A patch of exposed aromatic rings mixed with polar groups and lysines poses an awkward problem: a binder has to cover the greasy surface without stranding the neighbouring polar atoms away from water. That was the situation on this target, a YdhG-like domain-containing protein, where the site spanned several strands and the adjoining loops.

Target sequence: MEVFEEYLAGIDHPEHRARMEEVLGWVAETFPNLTPKIAWNQPMFTDHGTFIIGFSVAKNHLAVAPESAGIDRFSEEIVQAGYDHTKQLVRFRWDRPVDFSLLEKMIEFNIADKADCSTFWRK

Starting nanobody (VHH): EVQLVESGGGLVQPGRSLTLSCAASGFTISGYEMGWYRQAPGKQRELVAAIADDYTDYADSVKGRFTISRDNAKNSIYLQMNSLRPEDTALYYCAASSFPDRDIKYWGQGTQVTVSS

Folding the sequences together gives this model.
Amino acid sequence: MEVFEEYLAGIDHPEHRARMEEVLGWVAETFPNLTPKIAWNQPMFTDHGTFIIGFSVAKNHLAVAPESAGIDRFSEEIVQAGYDHTKQLVRFRWDRPVDFSLLEKMIEFNIADKADCSTFWRK
Amino acid sequence: EVQLVESGGGLVQPGRSLTLSCAASGFTISGYEMGWYRQAPGKQRELVAAIADDYTDYADSVKGRFTISRDNAKNSIYLQMNSLRPEDTALYYCAASSFPDRDIKYWGQGTQVTVSS
Repeated sequence: MEVFEEYLAGIDHPEHRARMEEVLGWVAETFPNLTPKIAWNQPMFTDHGTFIIGFSVAKNHLAVAPESAGIDRFSEEIVQAGYDHTKQLVRFRWDRPVDFSLLEKMIEFNIADKADCSTFWRK
Repeated sequence: EVQLVESGGGLVQPGRSLTLSCAASGFTISGYEMGWYRQAPGKQRELVAAIADDYTDYADSVKGRFTISRDNAKNSIYLQMNSLRPEDTALYYCAASSFPDRDIKYWGQGTQVTVSS
């Protein structure tokens, strides 16, 4: 994934870099119609110009940003998977496996819910 | 070390214009969503305008009258305020929020705008 190569090279912690590379690669393979891009120096995927899902690295977690609507929709599933969340992001702790089933559901929800969205963020 | 410094506020008559400036130091604004917020006496602080790489956004009450802009070379944002009304009277703050949490990381000190005849 050439668009993410420089971003990934900037992650100093080798295990965090490998995890982020795995997640970004998985999204690109699973949802080939999404557009990968860097914005705000962070990796994300868009569909027809609207934000679908984004990621960042923190000290103790890989942050997943599905917008607040995605958090609200999946708040119970996030807790059941063993993750914390805020109003805006899910904290995929580095010391736990990635729940790709949950990630897939969040992305699918946003693709469908934002199919008619003409702005970068939801209203 | 991080600072957002607003300037350009003042007392103006209704129907006039002002330009606010916000100079950032200690970080590069291109990595952030930058915004103008305002707080009138007795009211909650509200978003006026925001700018990022991919979009601008405006509160409904200012749309068509206010324009946010960004100059990455000067590490600054601006708010052009036209057709000012008494209800635009407020303390105006520059702010920066980061992705992905979109919480405000940095606030300026504010610059007062007073619209009165």

Every verdict on binding here, like every structure, came from computation rather than measurement. Numbering runs sequentially along each chain, not by an antibody scheme, and residues belong to the nanobody unless marked as the target's. Each candidate was built on and compared with the template, meaning the best design up to that point.

The first candidate combined S30T in CDR1 with S97E in CDR3, and predicted affinity rose. Neither serine had made lasting contact with the target. T30 only grazed target W40, and E97 found no regular partner, so the contacts did not explain the gain and neither replacement could be credited alone. Both went into the template.

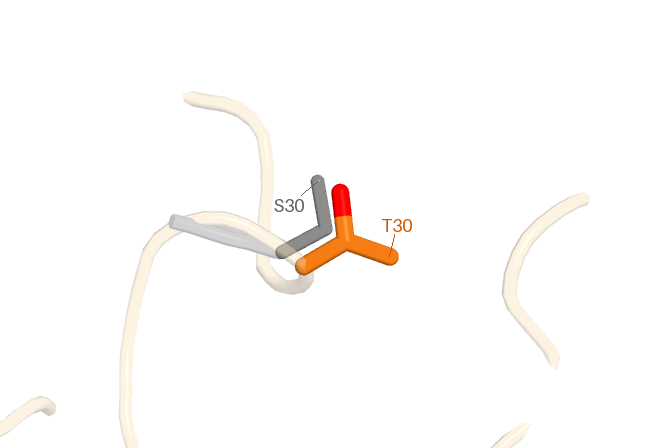
S30T is shown with the old side chain in gray and the new one in orange, with no target residue (blue in other close-ups) near enough to draw. The close-ups each come from a single predicted structure, whose polar contacts are dashed; the description keeps to bonds found in a majority of the models.

With F99Y and P100Q together in CDR3, predicted affinity fell sharply. F99 had nestled among target W40, Q42, M44, F51, G54, A65 and W121, while P100 lay against target S56 and L89. The candidate could not be placed reliably, so its new contacts were unknown. A hydroxyl may have been costly in that largely hydrophobic pocket, or losing proline may have loosened the loop. The pair was dropped.

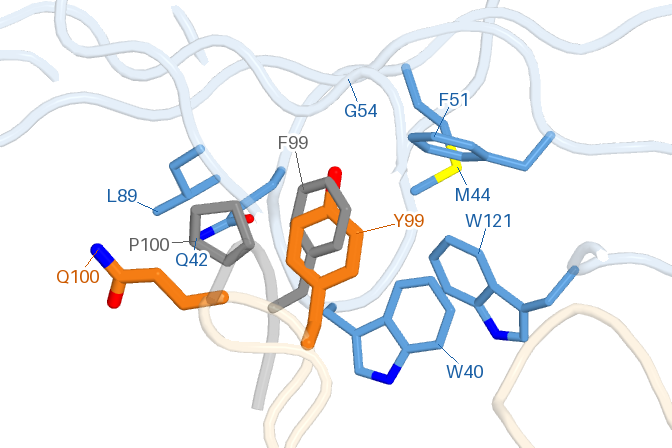
F99Y and P100Q, with target W40, Q42, M44, F51, G54, L89 and W121.

R102T, also in CDR3, greatly reduced predicted binding and was not kept. The arginine had rested on target W121, whereas threonine gave no trustworthy model of the complex. Arginine can lay its long chain and flat, charged tip against an indole ring, and a short, branched side chain probably could not cover that distance.

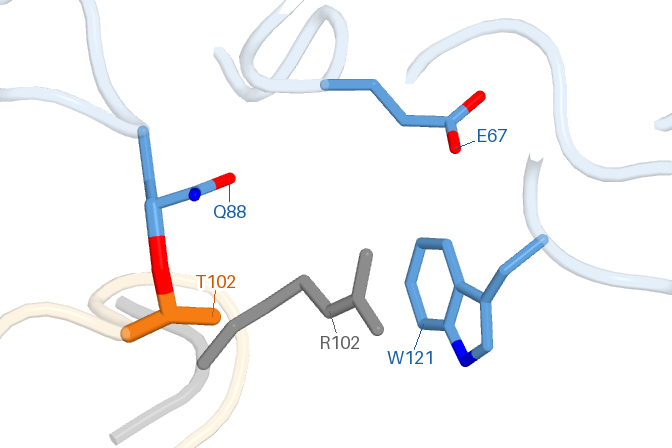
R102T, with target E67, Q88 and W121.

The CDR3 pair P100Y and R102L gave much lower predicted affinity, leaving the template as it was. It removed both the proline that met target S56 and L89 and the arginine that met target W121. No dependable binding geometry emerged, and this candidate could not show how the damage was divided.

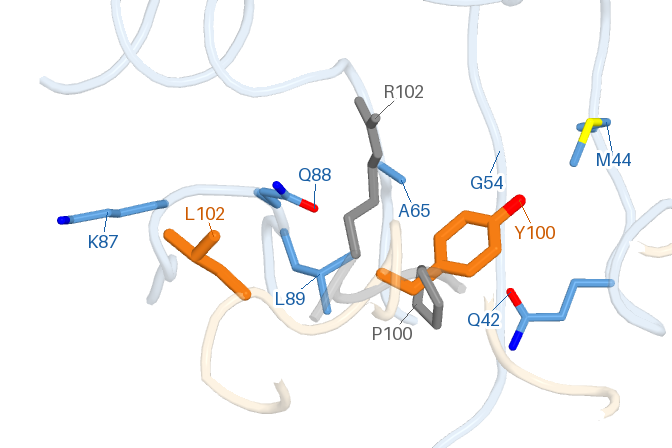
P100Y and R102L, with target Q42, M44, G54, A65, K87, Q88 and L89.

R102L alone was expected to hurt badly too, so this replacement was enough for a large loss even with P100 intact. Where arginine had leaned on target W121, the leucine version had no clear placement. Hydrophobicity by itself apparently could not substitute for arginine's reach or charge, and R102 stayed.

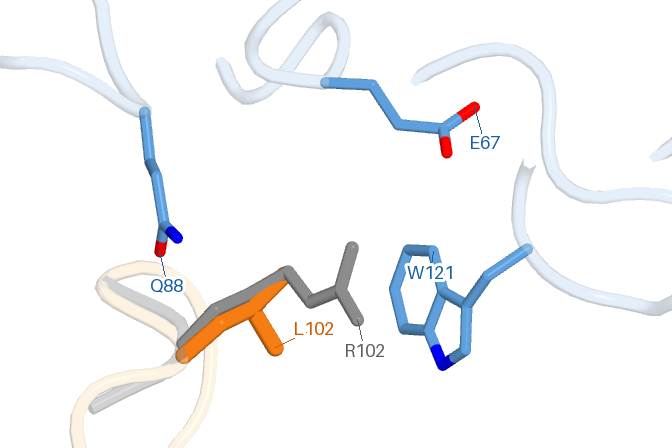
R102L, with target E67, Q88 and W121.

Predicted binding was far weaker after F99N and P100E, which were also discarded. The phenyl ring in the target pocket and the proline beside target L89 both gave way to polar side chains, and the resulting complex was too uncertain to read. An amide and a carboxylate are expensive to strip of water, making them plausible misfits here, though their effects were not separated.

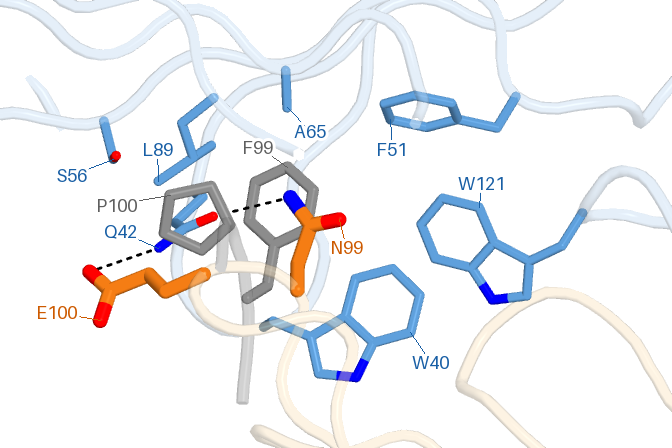
F99N and P100E, with target W40, Q42, F51, S56, A65, L89 and W121.

G31N in CDR1 improved predicted binding and was carried forward. Glycine had only brushed target W40 and N41, while asparagine formed a hydrogen bond to target N41. An amide can both donate and accept such bonds, which suits that polar loop residue. The bond may not have been the whole cause, because CDR3 contacts also shifted: F99 lost its packing on target M44, and P100 on target S56.

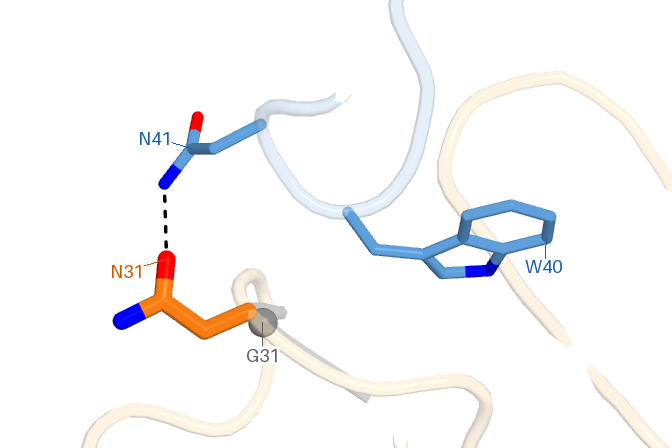
G31N, with target W40 and N41.

On the updated template, R102L again made predicted affinity fall steeply. Arginine now lay against target Q88 as well as W121, and leucine once more left the binding mode unresolved. The CDR1 change had evidently not made R102 dispensable, so it was retained.

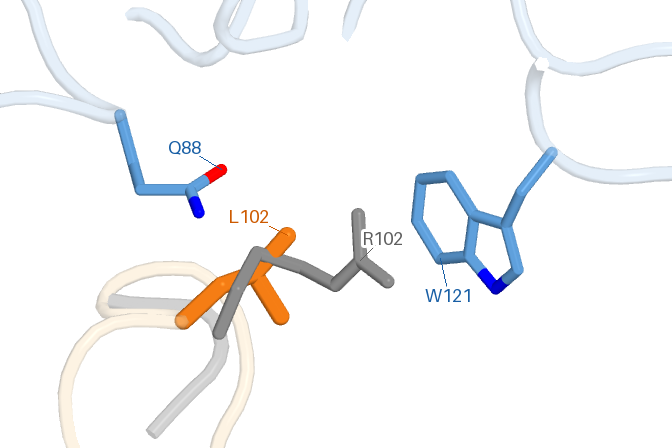
R102L, with target Q88 and W121.

For D101G in CDR3, predicted affinity was much lower. Aspartate and glycine alike only skimmed target Q88 and L89. The candidate even gained a backbone hydrogen bond between Y32 and target W40, and restored the contacts of F99 with target M44 and P100 with target S56. The contacts therefore did not account for the loss, although glycine may have made the loop too flexible. D101 stayed.

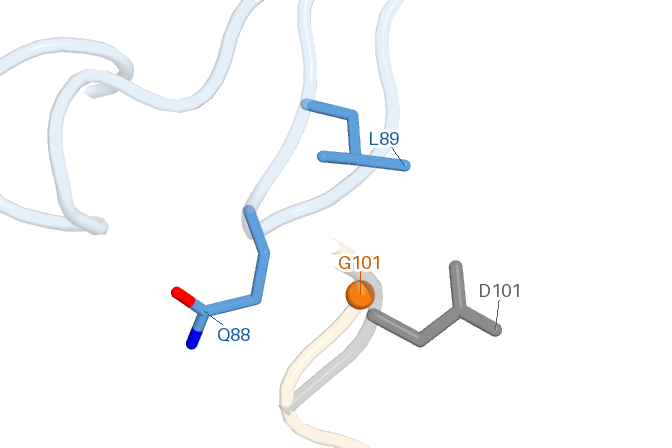
D101G, with target Q88 and L89.

Y32L in CDR1 strongly reduced predicted binding and was set aside. Tyrosine had made only glancing contact with target W40, yet the leucine candidate could not be positioned with any certainty. So little direct contact hardly explained the result; perhaps the ring supported the shape of the binding loops.

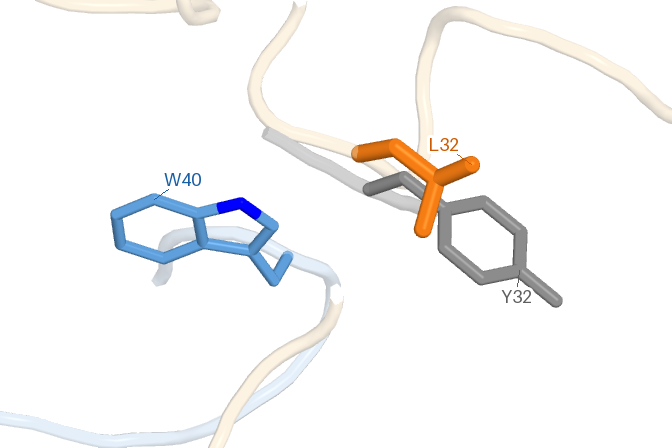
Y32L, with target W40.

Combining Y58R in CDR2 with F99R in CDR3 sent predicted affinity far down. Y58 had scarcely reached target K123, while F99 had filled the pocket lined by target W40, F51 and W121. There was no credible placement for the new complex. Burying a charge at 99 was the likelier problem, but repulsion between R58 and the target lysine could have contributed. Neither replacement was kept.

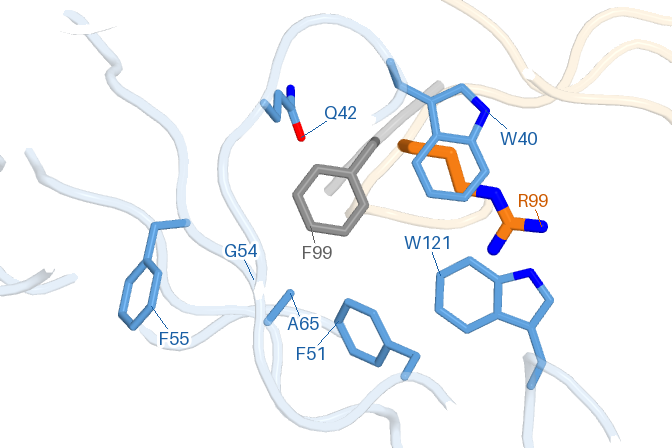
F99R, with target W40, Q42, F51, G54, F55, A65 and W121.

Predicted affinity rose with Y55F in CDR2. Tyrosine had packed against target W40 and F120 and hydrogen-bonded to target W121; phenylalanine gave up that bond and lay against each of those rings. Elsewhere, Y32 gained a backbone hydrogen bond to target W40, D57 formed a salt bridge with target K123, and F99 recovered target M44. Removing the hydroxyl may have let the whole interface settle more favorably. F55 joined the template.

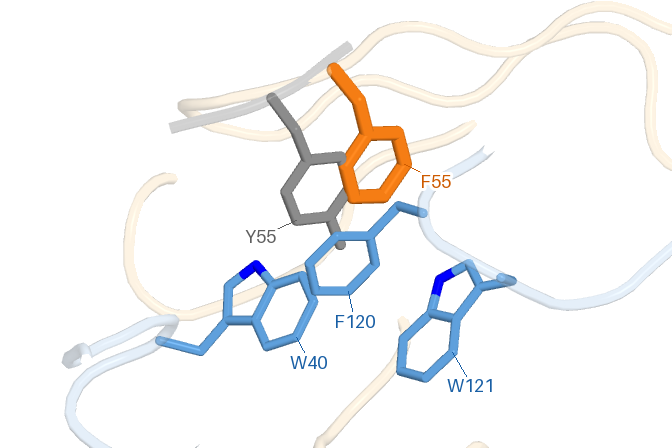
Y55F, with target W40, F120 and W121.

A52G, nearby in CDR2, gave higher predicted affinity and was adopted. The alanine methyl had pressed on target W40, whereas glycine hardly met it. Less contact can be useful when a side chain crowds its partner, and the extra room probably helped accommodate the large indole, though added backbone freedom was another possibility.

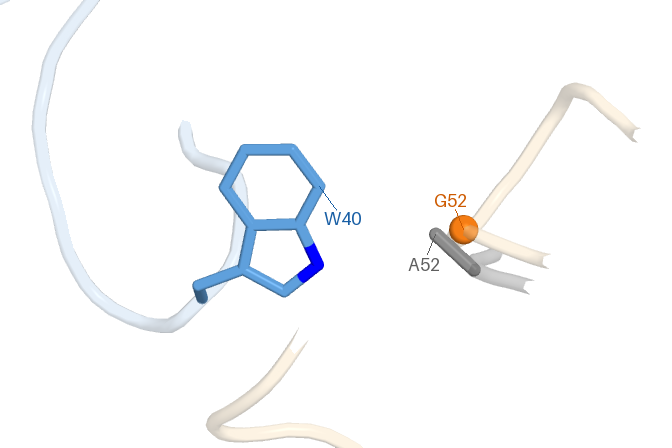
A52G, with target W40.

After D53M in CDR2, predicted binding was essentially unchanged. Aspartate had sat at the fringe of target I38, A39 and W40, and methionine made firmer contact with target A39. That small hydrophobic contact seemed to bring no net benefit, so the template kept D53.

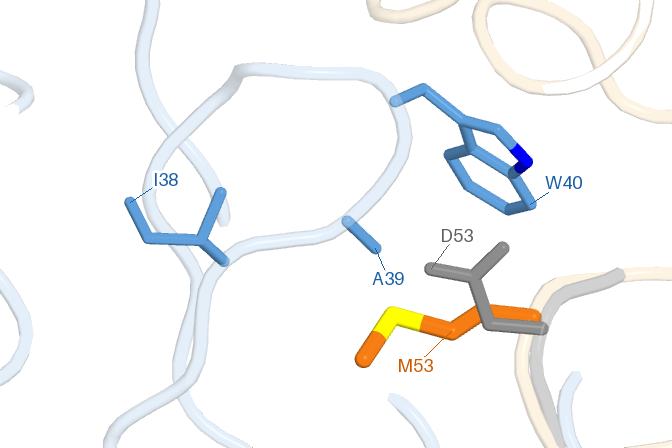
D53M, with target I38, A39 and W40.

G52F was expected to hurt severely and was rejected. Unlike glycine, the new ring packed against target W40 and F120, and D53 picked up a salt bridge with target K37. However, the nanobody's F55 lost its contact with target W40. The added bulk probably competed for space, consistent with glycine having outperformed alanine here.

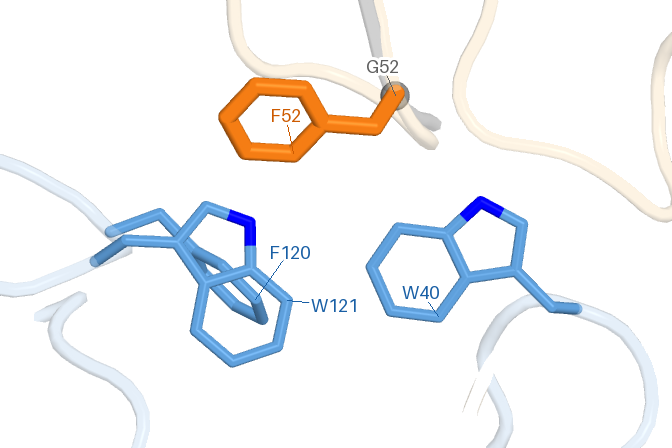
G52F, with target W40, F120 and W121.

With Y32W, predicted affinity fell a long way. Both residues made the same backbone hydrogen bond to target W40, so the contacts offered no explanation. Since the smaller leucine and the larger tryptophan had both fared poorly, this CDR1 position may have depended on tyrosine's particular shape or hydroxyl. Y32 remained.

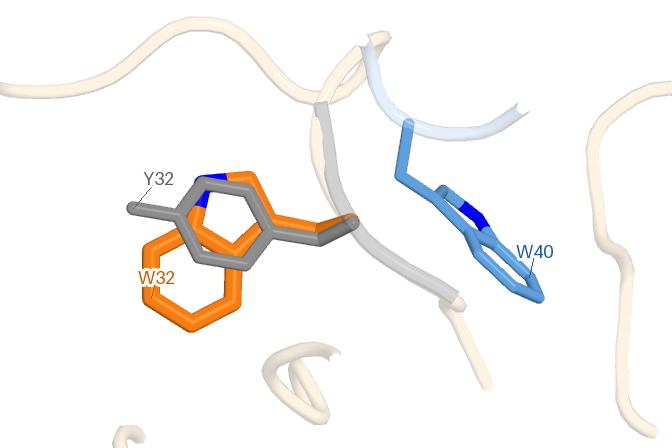
Y32W, with target W40.

N31A left predicted binding about the same, and the template retained asparagine. Alanine lost the hydrogen bond to target N41 and only lightly touched that residue and target W40. This argued against the bond as the main source of the earlier G31N gain. Simply replacing a flexible glycine may have steadied CDR1.

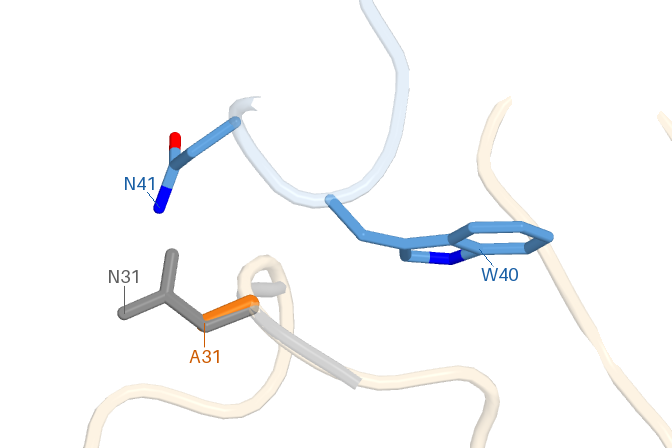
N31A, with target W40 and N41.

E33L in CDR1 lowered predicted affinity greatly and was not taken up. Leucine preserved glutamate's packing against target W40 but could not reproduce its hydrogen bond to target W121. Renewed contact between the nanobody's F55 and target W121, which came and went between models, did not compensate. The carboxylate probably mattered as a partner for the indole NH.

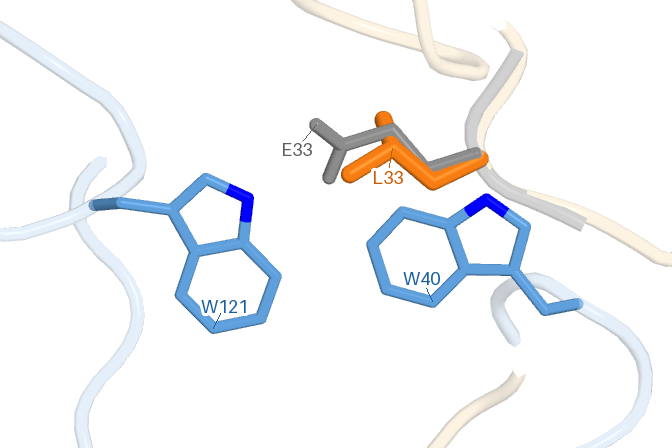
E33L, with target W40 and W121.

F55M reduced predicted binding, so phenylalanine stayed. The ring had bridged target W40 and F120, while methionine held only target F120. A flexible thioether seemed less able than a flat ring to span this aromatic surface.

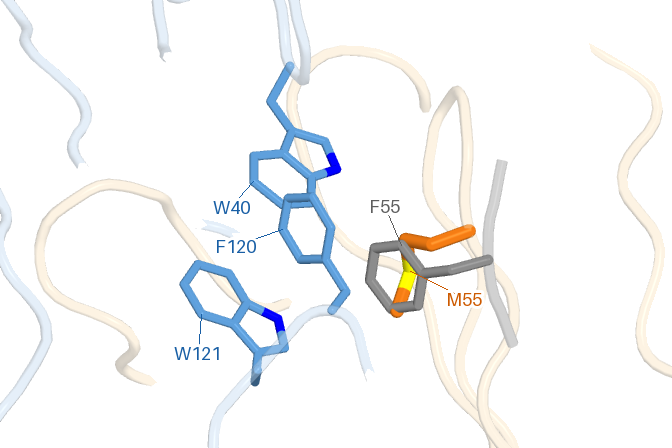
F55M, with target W40, F120 and W121.

The best design overall was the template established by A52G, carrying S30T, G31N, A52G, Y55F and S97E. Its predicted affinity was far higher than that of the starting nanobody, and its interface was modelled with confidence.

Final sequence: EVQLVESGGGLVQPGRSLTLSCAASGFTITNYEMGWYRQAPGKQRELVAAIGDDFTDYADSVKGRFTISRDNAKNSIYLQMNSLRPEDTALYYCAAESFPDRDIKYWGQGTQVTVSS

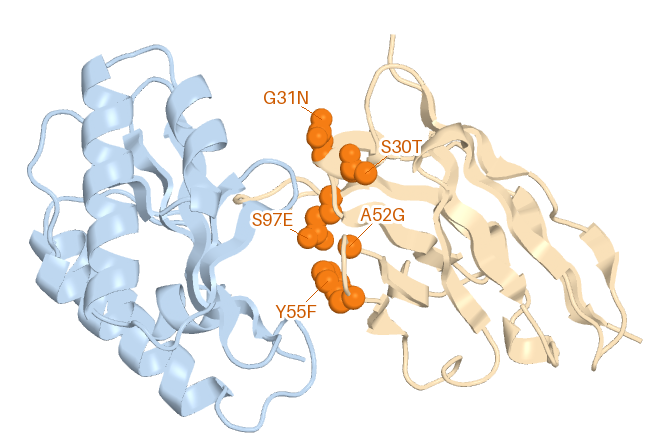
The whole final complex, with the target in pale blue, the nanobody in pale orange and the side chains that differ from the start as orange spheres.

Taken together, the predictions favored a binder built around target W40 and W121. In CDR3, that meant phenylalanine at 99 in the hydrophobic pocket, proline at 100 against target S56 and L89, and arginine at 102 along target Q88 and W121, although 99 and 100 were only ever changed alongside another position. In CDR2, they favored phenylalanine at 55 across target W40 and F120 and glycine at 52 to leave room. D54 and D57 paired with target K37 and K123, but were never varied. In CDR1, they favored glutamate at 33 for its hydrogen bond to target W121, tyrosine at 32, and either asparagine or alanine over glycine at 31.

Position 53 tolerated methionine without benefit. The changes the predictions argued against were bulk at 52, leucine at 33, leucine or tryptophan at 32, loss of the ring at 55, glycine at 101, shorter neutral residues at 102, and combinations that put polar or charged groups at 99.